# Nanobody against a Sel1 repeat family protein: mutation notes

Target, Sel1 repeat family protein from Gammaproteobacteria (possibly one domain of it): MIFKTLRYSVLLGLLISGQTFASTVFEDTLQEAKNGNPQAQSKLGNMYAEGRGTEQNNVKAFIWMSAAKANGDTASEHSLNTLRKRMSLKEVIDGQAKAAKCIGSHYQRCK

Starting binder, a nanobody (VHH) of 120 residues: EVQLVESGGGLVQAGGSLRLSCAASGFTFSSNIMYWYRQAPGKEREWVAAISDDGETEYADSVKGRFTISRDNSKNTVYLQMNSLKPEDTAVYYCNVYLFSAIPPLSGYWGQGTQVTVSS

Computed backbone of the complex, before any changes:
Amino acid sequence: MIFKTLRYSVLLGLLISGQTFASTVFEDTLQEAKNGNPQAQSKLGNMYAEGRGTEQNNVKAFIWMSAAKANGDTASEHSLNTLRKRMSLKEVIDGQAKAAKCIGSHYQRCK
Amino acid sequence: EVQLVESGGGLVQAGGSLRLSCAASGFTFSSNIMYWYRQAPGKEREWVAAISDDGETEYADSVKGRFTISRDNSKNTVYLQMNSLKPEDTAVYYCNVYLFSAIPPLSGYWGQGTQVTVSS
């Protein structure tokens, strides 16, 4: 009884873990961005801007593109200029404040 | 070199008005959002107003309806018209610009500030 349940649970757990708990591109990119990788920060910013692997969010895109630029990623300047044209003034003000917090906290406070 | 120079501060009675100016140089003024901030003694610097390159404006709730931000691109100048002033508006007022071509928001450009004192 217990052996059958345990064996079935192990097989189901392996299949689920192998298929459902593999890290996503978004999750890997987020972790590398938090570690200060400028290419990951730029990629994460673009993922938020486009809603790829996450819900689309202009303010979060702005935050991570700003972090990438601060770390020397030159492509993020162009991405920020493009993004700004689609943002309301309120979103830009909010994004600038949150980007300062994100960078100043060494990427730990970037919500 | 980016320079921002605020002027027009002073002492005024409650209910009075002042107009602040910020003369800007060293960047393309007409293409950038301009900001006003203020800092009261013992408090953190707080955002007051912003004006975009196309003239959209936003205000902090504490000043909405009393303050008006404007710009004159021919003079590279941003203004803050402050009406119905209250003692709690007493602060140093700063002009600010954020340039995407510079190192991002931690290195924004600020003026020296102009003191506004509102007596009761």

Residues were numbered sequentially along each chain, so antibody numbering schemes do not apply. The structures were computed, and so were the calls of stronger or weaker binding; no affinity was measured.

The modelled site lay on target helices. Leu89, Val92 and Ile93 formed a greasy patch, with the small residues Ala70, Ala97, Ala99 and Ala100 and the greasy Ile103 nearby. Around them sat the positively charged Lys69, Arg84 and Lys90 and the polar Gln96. In the starting design, binder Ile33, Trp47, Ala50, Glu56 and Glu58 covered the Leu89/Ile93 patch, and Tyr35 hydrogen-bonded to Gln96. From CDR3, Phe100 lay against target Phe62 and Arg84, the backbones of Phe100 and Ala102 hydrogen-bonded to Lys69, and Pro104, Pro105 and Leu106 touched Ala70, Ala99 and Ile103.

1. The first mutant combined Asp53Glu in CDR2 with Pro104Gly in CDR3. It is expected to be a stronger binder than the starting design, and it became the best design so far. Asp53 had made only a marginal contact with target Arg84, whereas Glu53 formed a salt bridge with it. Pro104 had rested on target Ala70, a contact Gly104 did not keep, while the backbone of binder Leu99 gained a hydrogen bond to Lys69. The longer acidic side chain probably reached Arg84 better, but the two mutations were not separated.

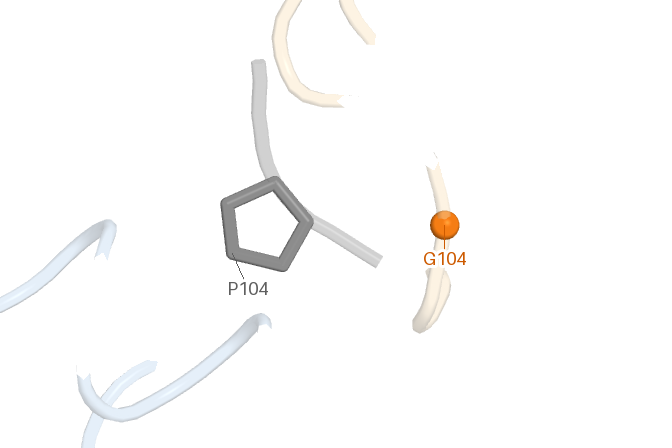
Pro104Gly in CDR3, with the old side chain in gray, the new one in orange and the target in blue; no target residue is close enough to be drawn. Here and below, any dashes link polar atoms that lie close in one sampled model; only those that persist from model to model count as bonds in the text.

2. Glu53Gln and Phe100His were made together, in CDR2 and CDR3. This mutant is expected to be a weaker binder, so the best design so far stayed in place. Gln53 lost the salt bridge and made only slight contact with Arg84. Phe100 had packed against target Phe62, Leu80 and Arg84; His100 touched Lys69 instead. The backbone hydrogen bonds from Leu99 and Ala102 to Lys69 also went, despite new contacts from Tyr35 to Ile93 and Tyr98 to Ala97. Losing a charge pair and a greasy ring plausibly hurt, in shares that cannot be told apart.

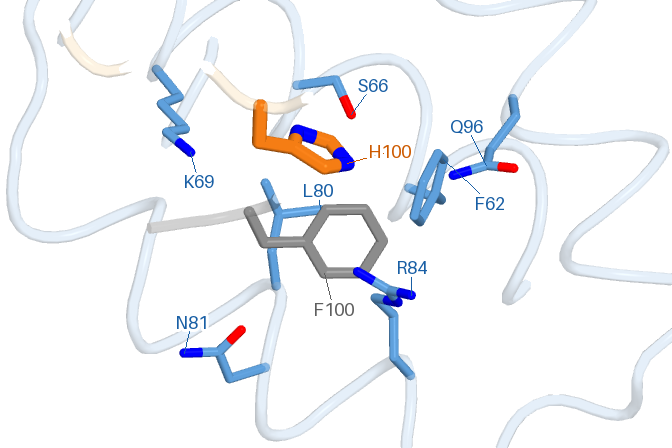
Phe100His, with target Phe62, Ser66, Lys69, Leu80, Asn81, Arg84 and Gln96 drawn.

3. Phe29Val changed a CDR1 residue. No real change in binding is expected, and the mutation was not carried forward. Neither Phe29 nor Val29 had a steady contact with the target, so trimming this side chain removed nothing from the interface. Binder Tyr35 did pick up packing on Gln96, with no predicted benefit.

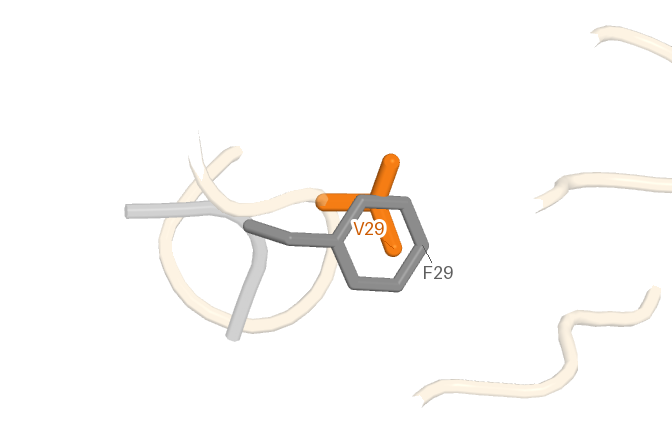
Phe29Val in CDR1; no target residue is close enough to be drawn.

4. Ser52Asn was a single mutation in CDR2. The mutant is expected to be a stronger binder, and it replaced the best design so far. Both Ser52 and Asn52 packed on target Leu89, so the direct contact hardly explains the gain. Elsewhere, Tyr98 gained a hydrogen bond to Lys69 and Phe100 reached Asn81, while Ile33 lost Val92 and Tyr98 lost its packing on Gln96. The larger Asn may simply have filled its position better, though the contacts do not settle this.

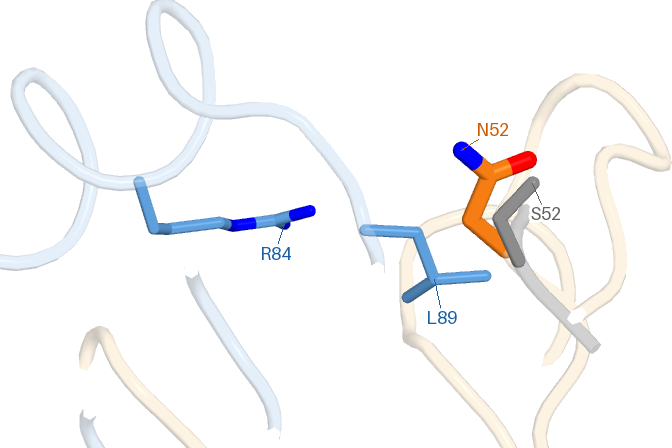
Ser52Asn in CDR2, with target Arg84 and Leu89 drawn.

5. Phe100Trp enlarged the aromatic side chain in CDR3. On its own it is expected to give a weaker binder, and the best design so far was kept. Phe100 had packed on target Phe62, Leu80, Asn81 and Arg84. Trp100 kept all of these but Leu80 and added Val92 and Gln96. More neighbors did not mean a better prediction here; the bulkier ring may have fitted poorly in this loop, an inference the contacts alone cannot confirm.

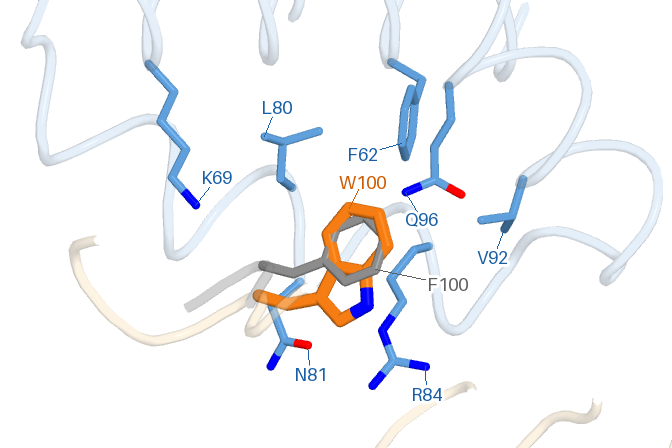
Phe100Trp, with target Phe62, Lys69, Leu80, Asn81, Arg84, Val92 and Gln96 drawn.

6. Ala50Tyr in CDR2 was paired with Ile103Arg in CDR3. The mutant is expected to be a much weaker binder and was dropped. Ala50 had sat against target Leu89 and Ile93. Binder Ile103 had packed on Lys69, Gly72 and Glu77, with a backbone hydrogen bond to Glu77. For the new side chains the model gave no placement that could be trusted, so their contacts cannot be read. A large ring in place of a small Ala, and a positive charge brought near Lys69, are both plausible causes.

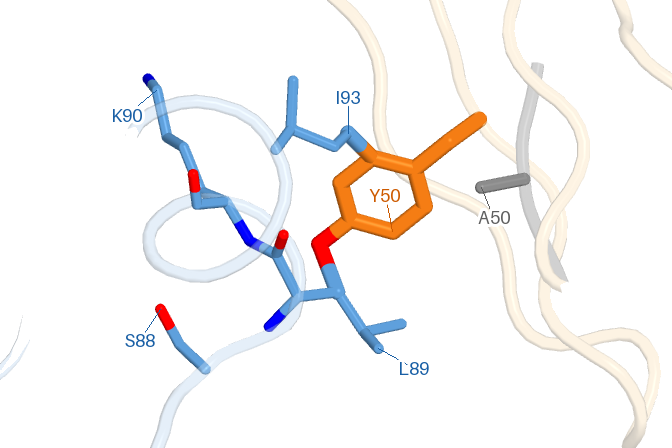
Ala50Tyr, with target Ser88, Leu89, Lys90 and Ile93 drawn.

7. Tyr35Val in CDR1 and Thr57Ser in CDR2 came next. Binding is expected to be about the same, and neither mutation was carried forward. Tyr35 had hydrogen-bonded to and packed on Gln96; Val35 packed on Ile93 instead. Residue 57 stayed at the edge of Leu89 either way. The binder also shifted on the target, losing the Lys69 hydrogen bonds of Tyr98 and Leu99 but gaining contacts from Ile33, Trp47 and Tyr98. Greasy contact with Ile93 may have offset the lost polar ones.

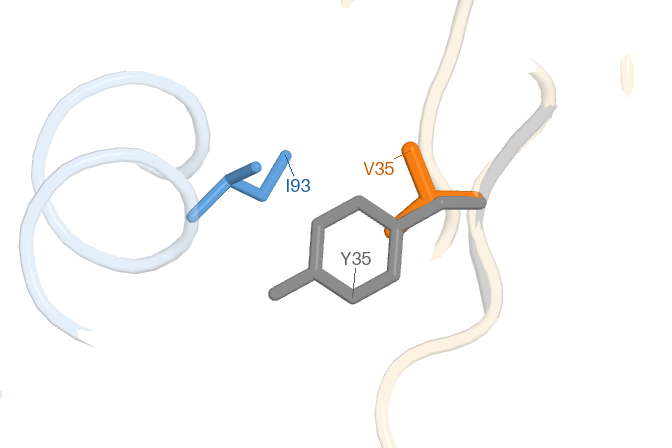
Tyr35Val in CDR1, with target Ile93 drawn.

8. Leu99Asn and Gly104Lys both altered CDR3. Together they are expected to make a weaker binder, and the best design so far was unchanged. The backbone of Leu99 had hydrogen-bonded to target Lys69; Asn99 was left with only a glancing contact there. Gly104 and Lys104 both lay at the margin of the same lysine. Bringing a second positive charge close to Lys69 was probably unfavorable, but the lost hydrogen bond could matter as much.

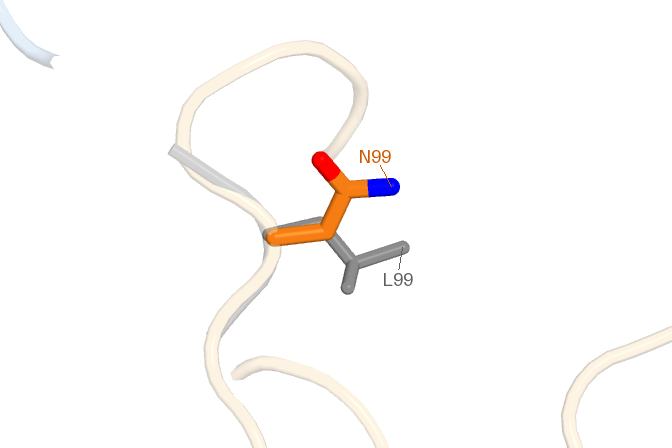
Leu99Asn in CDR3; no target residue is close enough to be drawn.

9. In this mutant Ala50Ser and Phe100Ser were combined. It is expected to be a much weaker binder and was not kept. Ser50 still packed on Ile93 but lost Leu89. Phe100 had covered Phe62, Leu80, Asn81 and Arg84, whereas Ser100 made only slight contact with Lys69. Hydrogen bonds from Tyr35 to Gln96, and from Tyr98 and the Leu99 backbone to Lys69, were also lost. Replacing a large aromatic with a small polar side chain likely did much of the damage, though Ala50Ser was never tested alone.

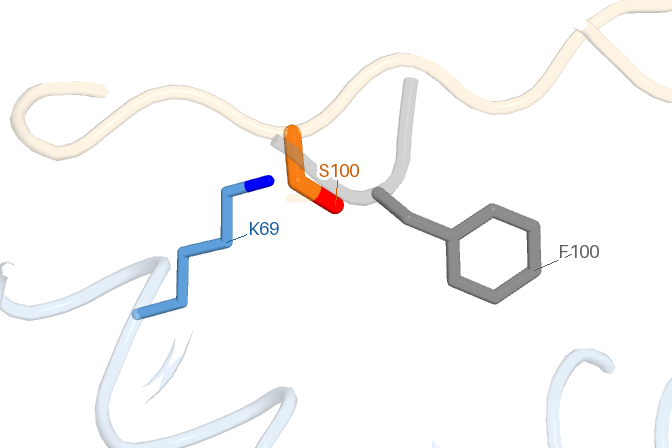
Phe100Ser, with target Lys69 drawn.

10. Leu99Glu and Leu106Ile were both CDR3 mutations. The pair is expected to give a weaker binder, so the best design so far stood. The backbone hydrogen bond from residue 99 to Lys69 survived, and Ile106 packed on Ala70 as well as Ile103, where Leu106 had touched only Ile103. Tyr98, however, lost its hydrogen bond to Lys69. That loss may have contributed, but the contacts at the mutated positions do not explain the result.

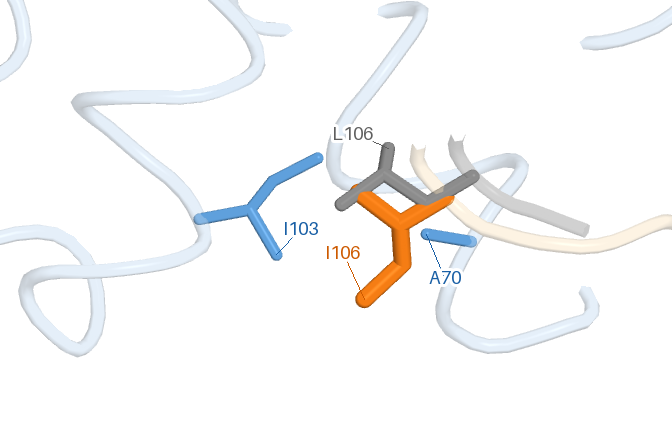
Leu106Ile, with target Ala70 and Ile103 drawn.

11. Phe100Trp was made again, this time with Pro105Gly beside it in CDR3. The double mutant is expected to be a stronger binder and became the best design so far. The binder shifted, and Trp100 now packed on Ser66, Lys69 and Ala70 rather than on the old Phe100 neighbors. Tyr98 packed on Gln96 and Ala97 but gave up its hydrogen bond to Lys69, while Ile33 and Ala50 lost Leu89. Since Trp100 alone was predicted to weaken binding, its benefit appears to depend on Gly105, perhaps because glycine gave the loop more freedom. Pro105Gly was not tried by itself.

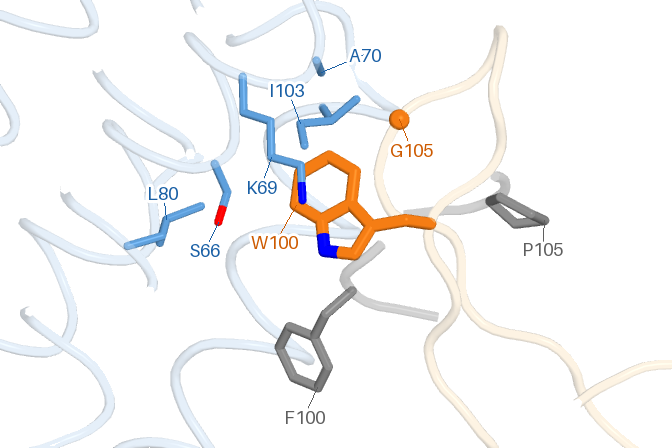
Phe100Trp with Pro105Gly, with target Ser66, Lys69, Ala70, Leu80 and Ile103 drawn.

12. Tyr98Thr and Trp100Tyr changed two CDR3 aromatics at once. The result is expected to be a much weaker binder, and both mutations were left behind. Tyr98 had packed on Gln96, Ala97 and Ala100; Thr98 kept only Gln96. Tyr100 held on to Lys69 and Ala70 and hydrogen-bonded to Ser66 in place of Trp100's packing there. Leu106 gained Ala99 and Ile103, which did not make up the difference. The loss of aromatic surface is a likely reason, but the two positions cannot be separated.

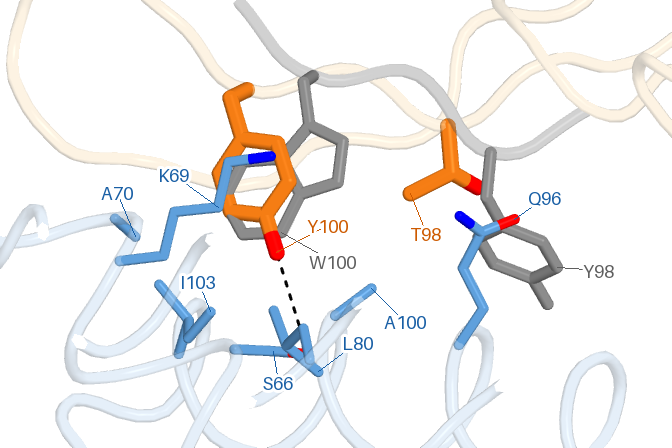
Trp100Tyr and Tyr98Thr, with target Ser66, Lys69, Ala70, Leu80, Gln96, Ala100 and Ile103 drawn.

13. Leu106Phe was joined by Ser107Asn near the end of CDR3. Little change in binding is expected, and the best design so far was retained. Leu106 had packed on Gln96; Phe106 covered Ala99 and Ala100 too. Residue 107 went from a faint contact with Ala100 to none, and Asn52 lost its packing on Leu89. That loss may have canceled the extra aromatic contact.

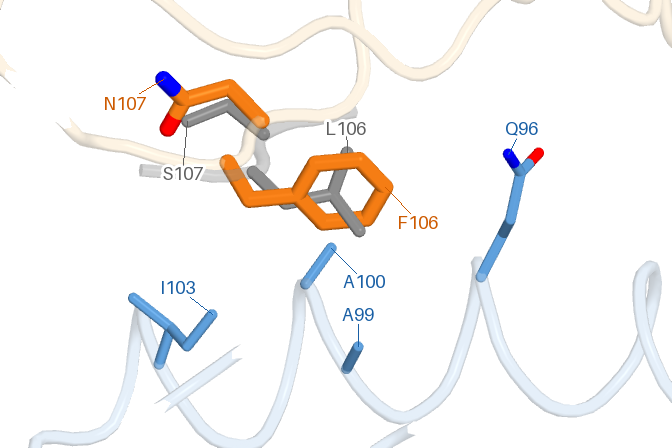
Leu106Phe and Ser107Asn, with target Gln96, Ala99, Ala100 and Ile103 drawn.

14. Gly105Asp put an acidic side chain into CDR3. It is expected to bind about as well as before, and it was not adopted. Gly105 had just grazed target Ala70, while Asp105 packed on Ile103. A charged group gains little from a greasy neighbor, which may be why the added contact brought no predicted improvement.

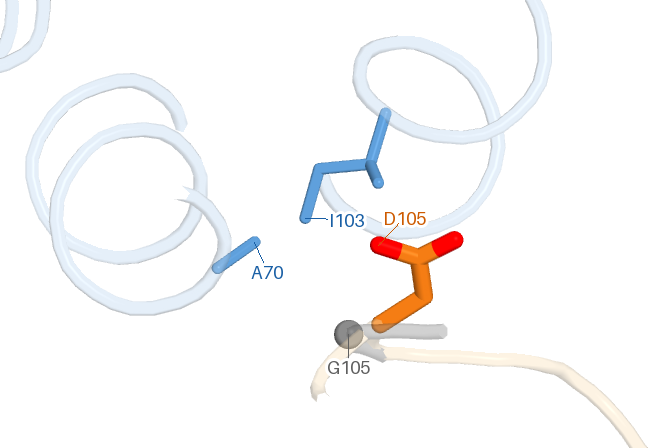
Gly105Asp, with target Ala70 and Ile103 drawn.

15. Asn52Asp swapped a neutral CDR2 side chain for a negatively charged one of similar size. Predicted binding was essentially unchanged, and Asn52 was kept. Both side chains packed on Leu89, and Glu56 gained contact with that residue. Because Leu89 is uncharged, the new charge probably had little to work with there.

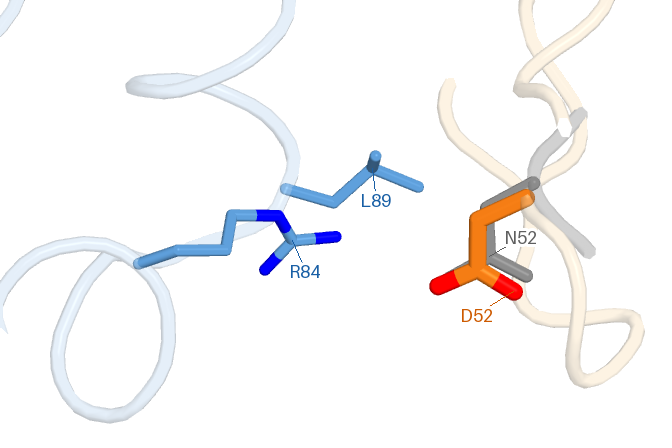
Asn52Asp, with target Arg84 and Leu89 drawn.

16. Thr57Ile placed a greasier side chain in CDR2. No meaningful difference in binding is expected, and the best design so far remained as it was. Thr57 and Ile57 both stayed at the fringe of Leu89, so the added greasy surface apparently found little to cover.

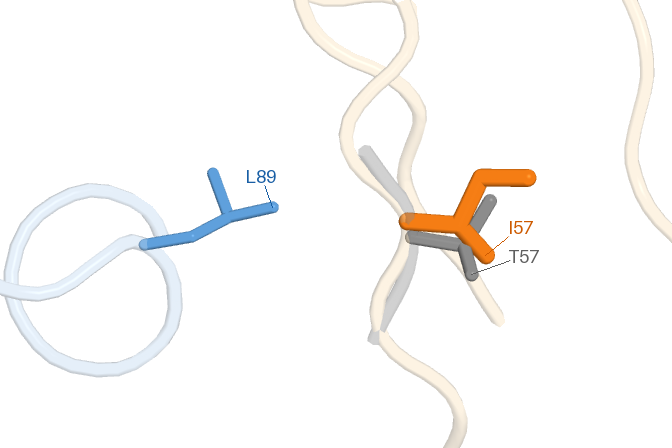
Thr57Ile, with target Leu89 drawn.

The overall best was therefore the mutant from paragraph 11, carrying Ser52Asn, Asp53Glu, Phe100Trp, Pro104Gly and Pro105Gly. It is expected to be a much stronger binder than the starting design, and its interface was modelled with confidence.

Final binder: EVQLVESGGGLVQAGGSLRLSCAASGFTFSSNIMYWYRQAPGKEREWVAAINEDGETEYADSVKGRFTISRDNSKNTVYLQMNSLKPEDTAVYYCNVYLWSAIGGLSGYWGQGTQVTVSS

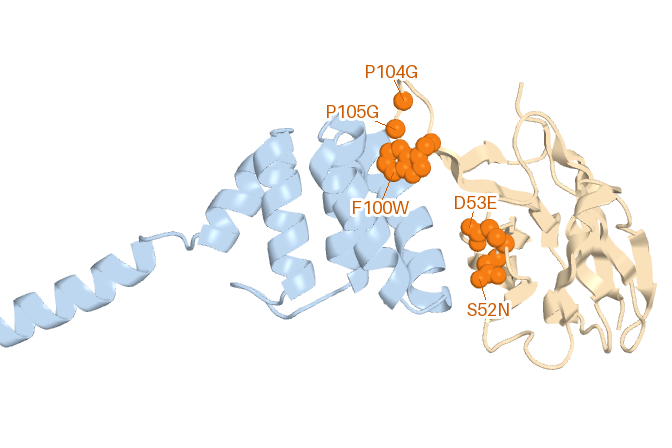
The whole final complex, with the target in pale blue, the binder in pale orange and the side chains that differ from the start as orange spheres.

## What this target wants from a binder

The predictions favored a binder that covered the greasy helix surface and paired a negative charge with Arg84. In the final model, Trp47, Ala50 and Glu58 met the Leu89/Ile93 patch, with Glu58 also against Lys90. Tyr35 packed on Ile93 and hydrogen-bonded to Gln96, although Val35 did about as well in an earlier background, so an aromatic was not essential there.

At position 53, Glu was favored for its salt bridge with Arg84, though both tests of this residue included another mutation. At position 52, Asn was favored over Ser, and Asp was equivalent to Asn. Position 50 seemed to want a small, greasy residue: Tyr and Ser each appeared in much weaker mutants, but always with a second mutation.

CDR3 needed large aromatics. Tyr98 covered Gln96, Ala97 and Ala100, and Trp100 covered Ser66, Lys69 and Ala70. Trp100 was favored only alongside Gly105; without that change, Phe100 was the better choice. His, Ser and Tyr at position 100 all occurred in weaker mutants, each with a partner mutation. Once Trp100 was in place, Gly and Asp at position 105 were predicted to be equivalent, as were Leu and Phe at 106, the latter tested with Ser107Asn.

The predictions advise against shrinking the CDR3 aromatics and suggest caution with added positive charge near Lys69. Positions 29 and 57, at or beyond the edge of the interface, offered little to gain. Extra contacts alone were a poor guide, since several mutants gained them without any predicted benefit.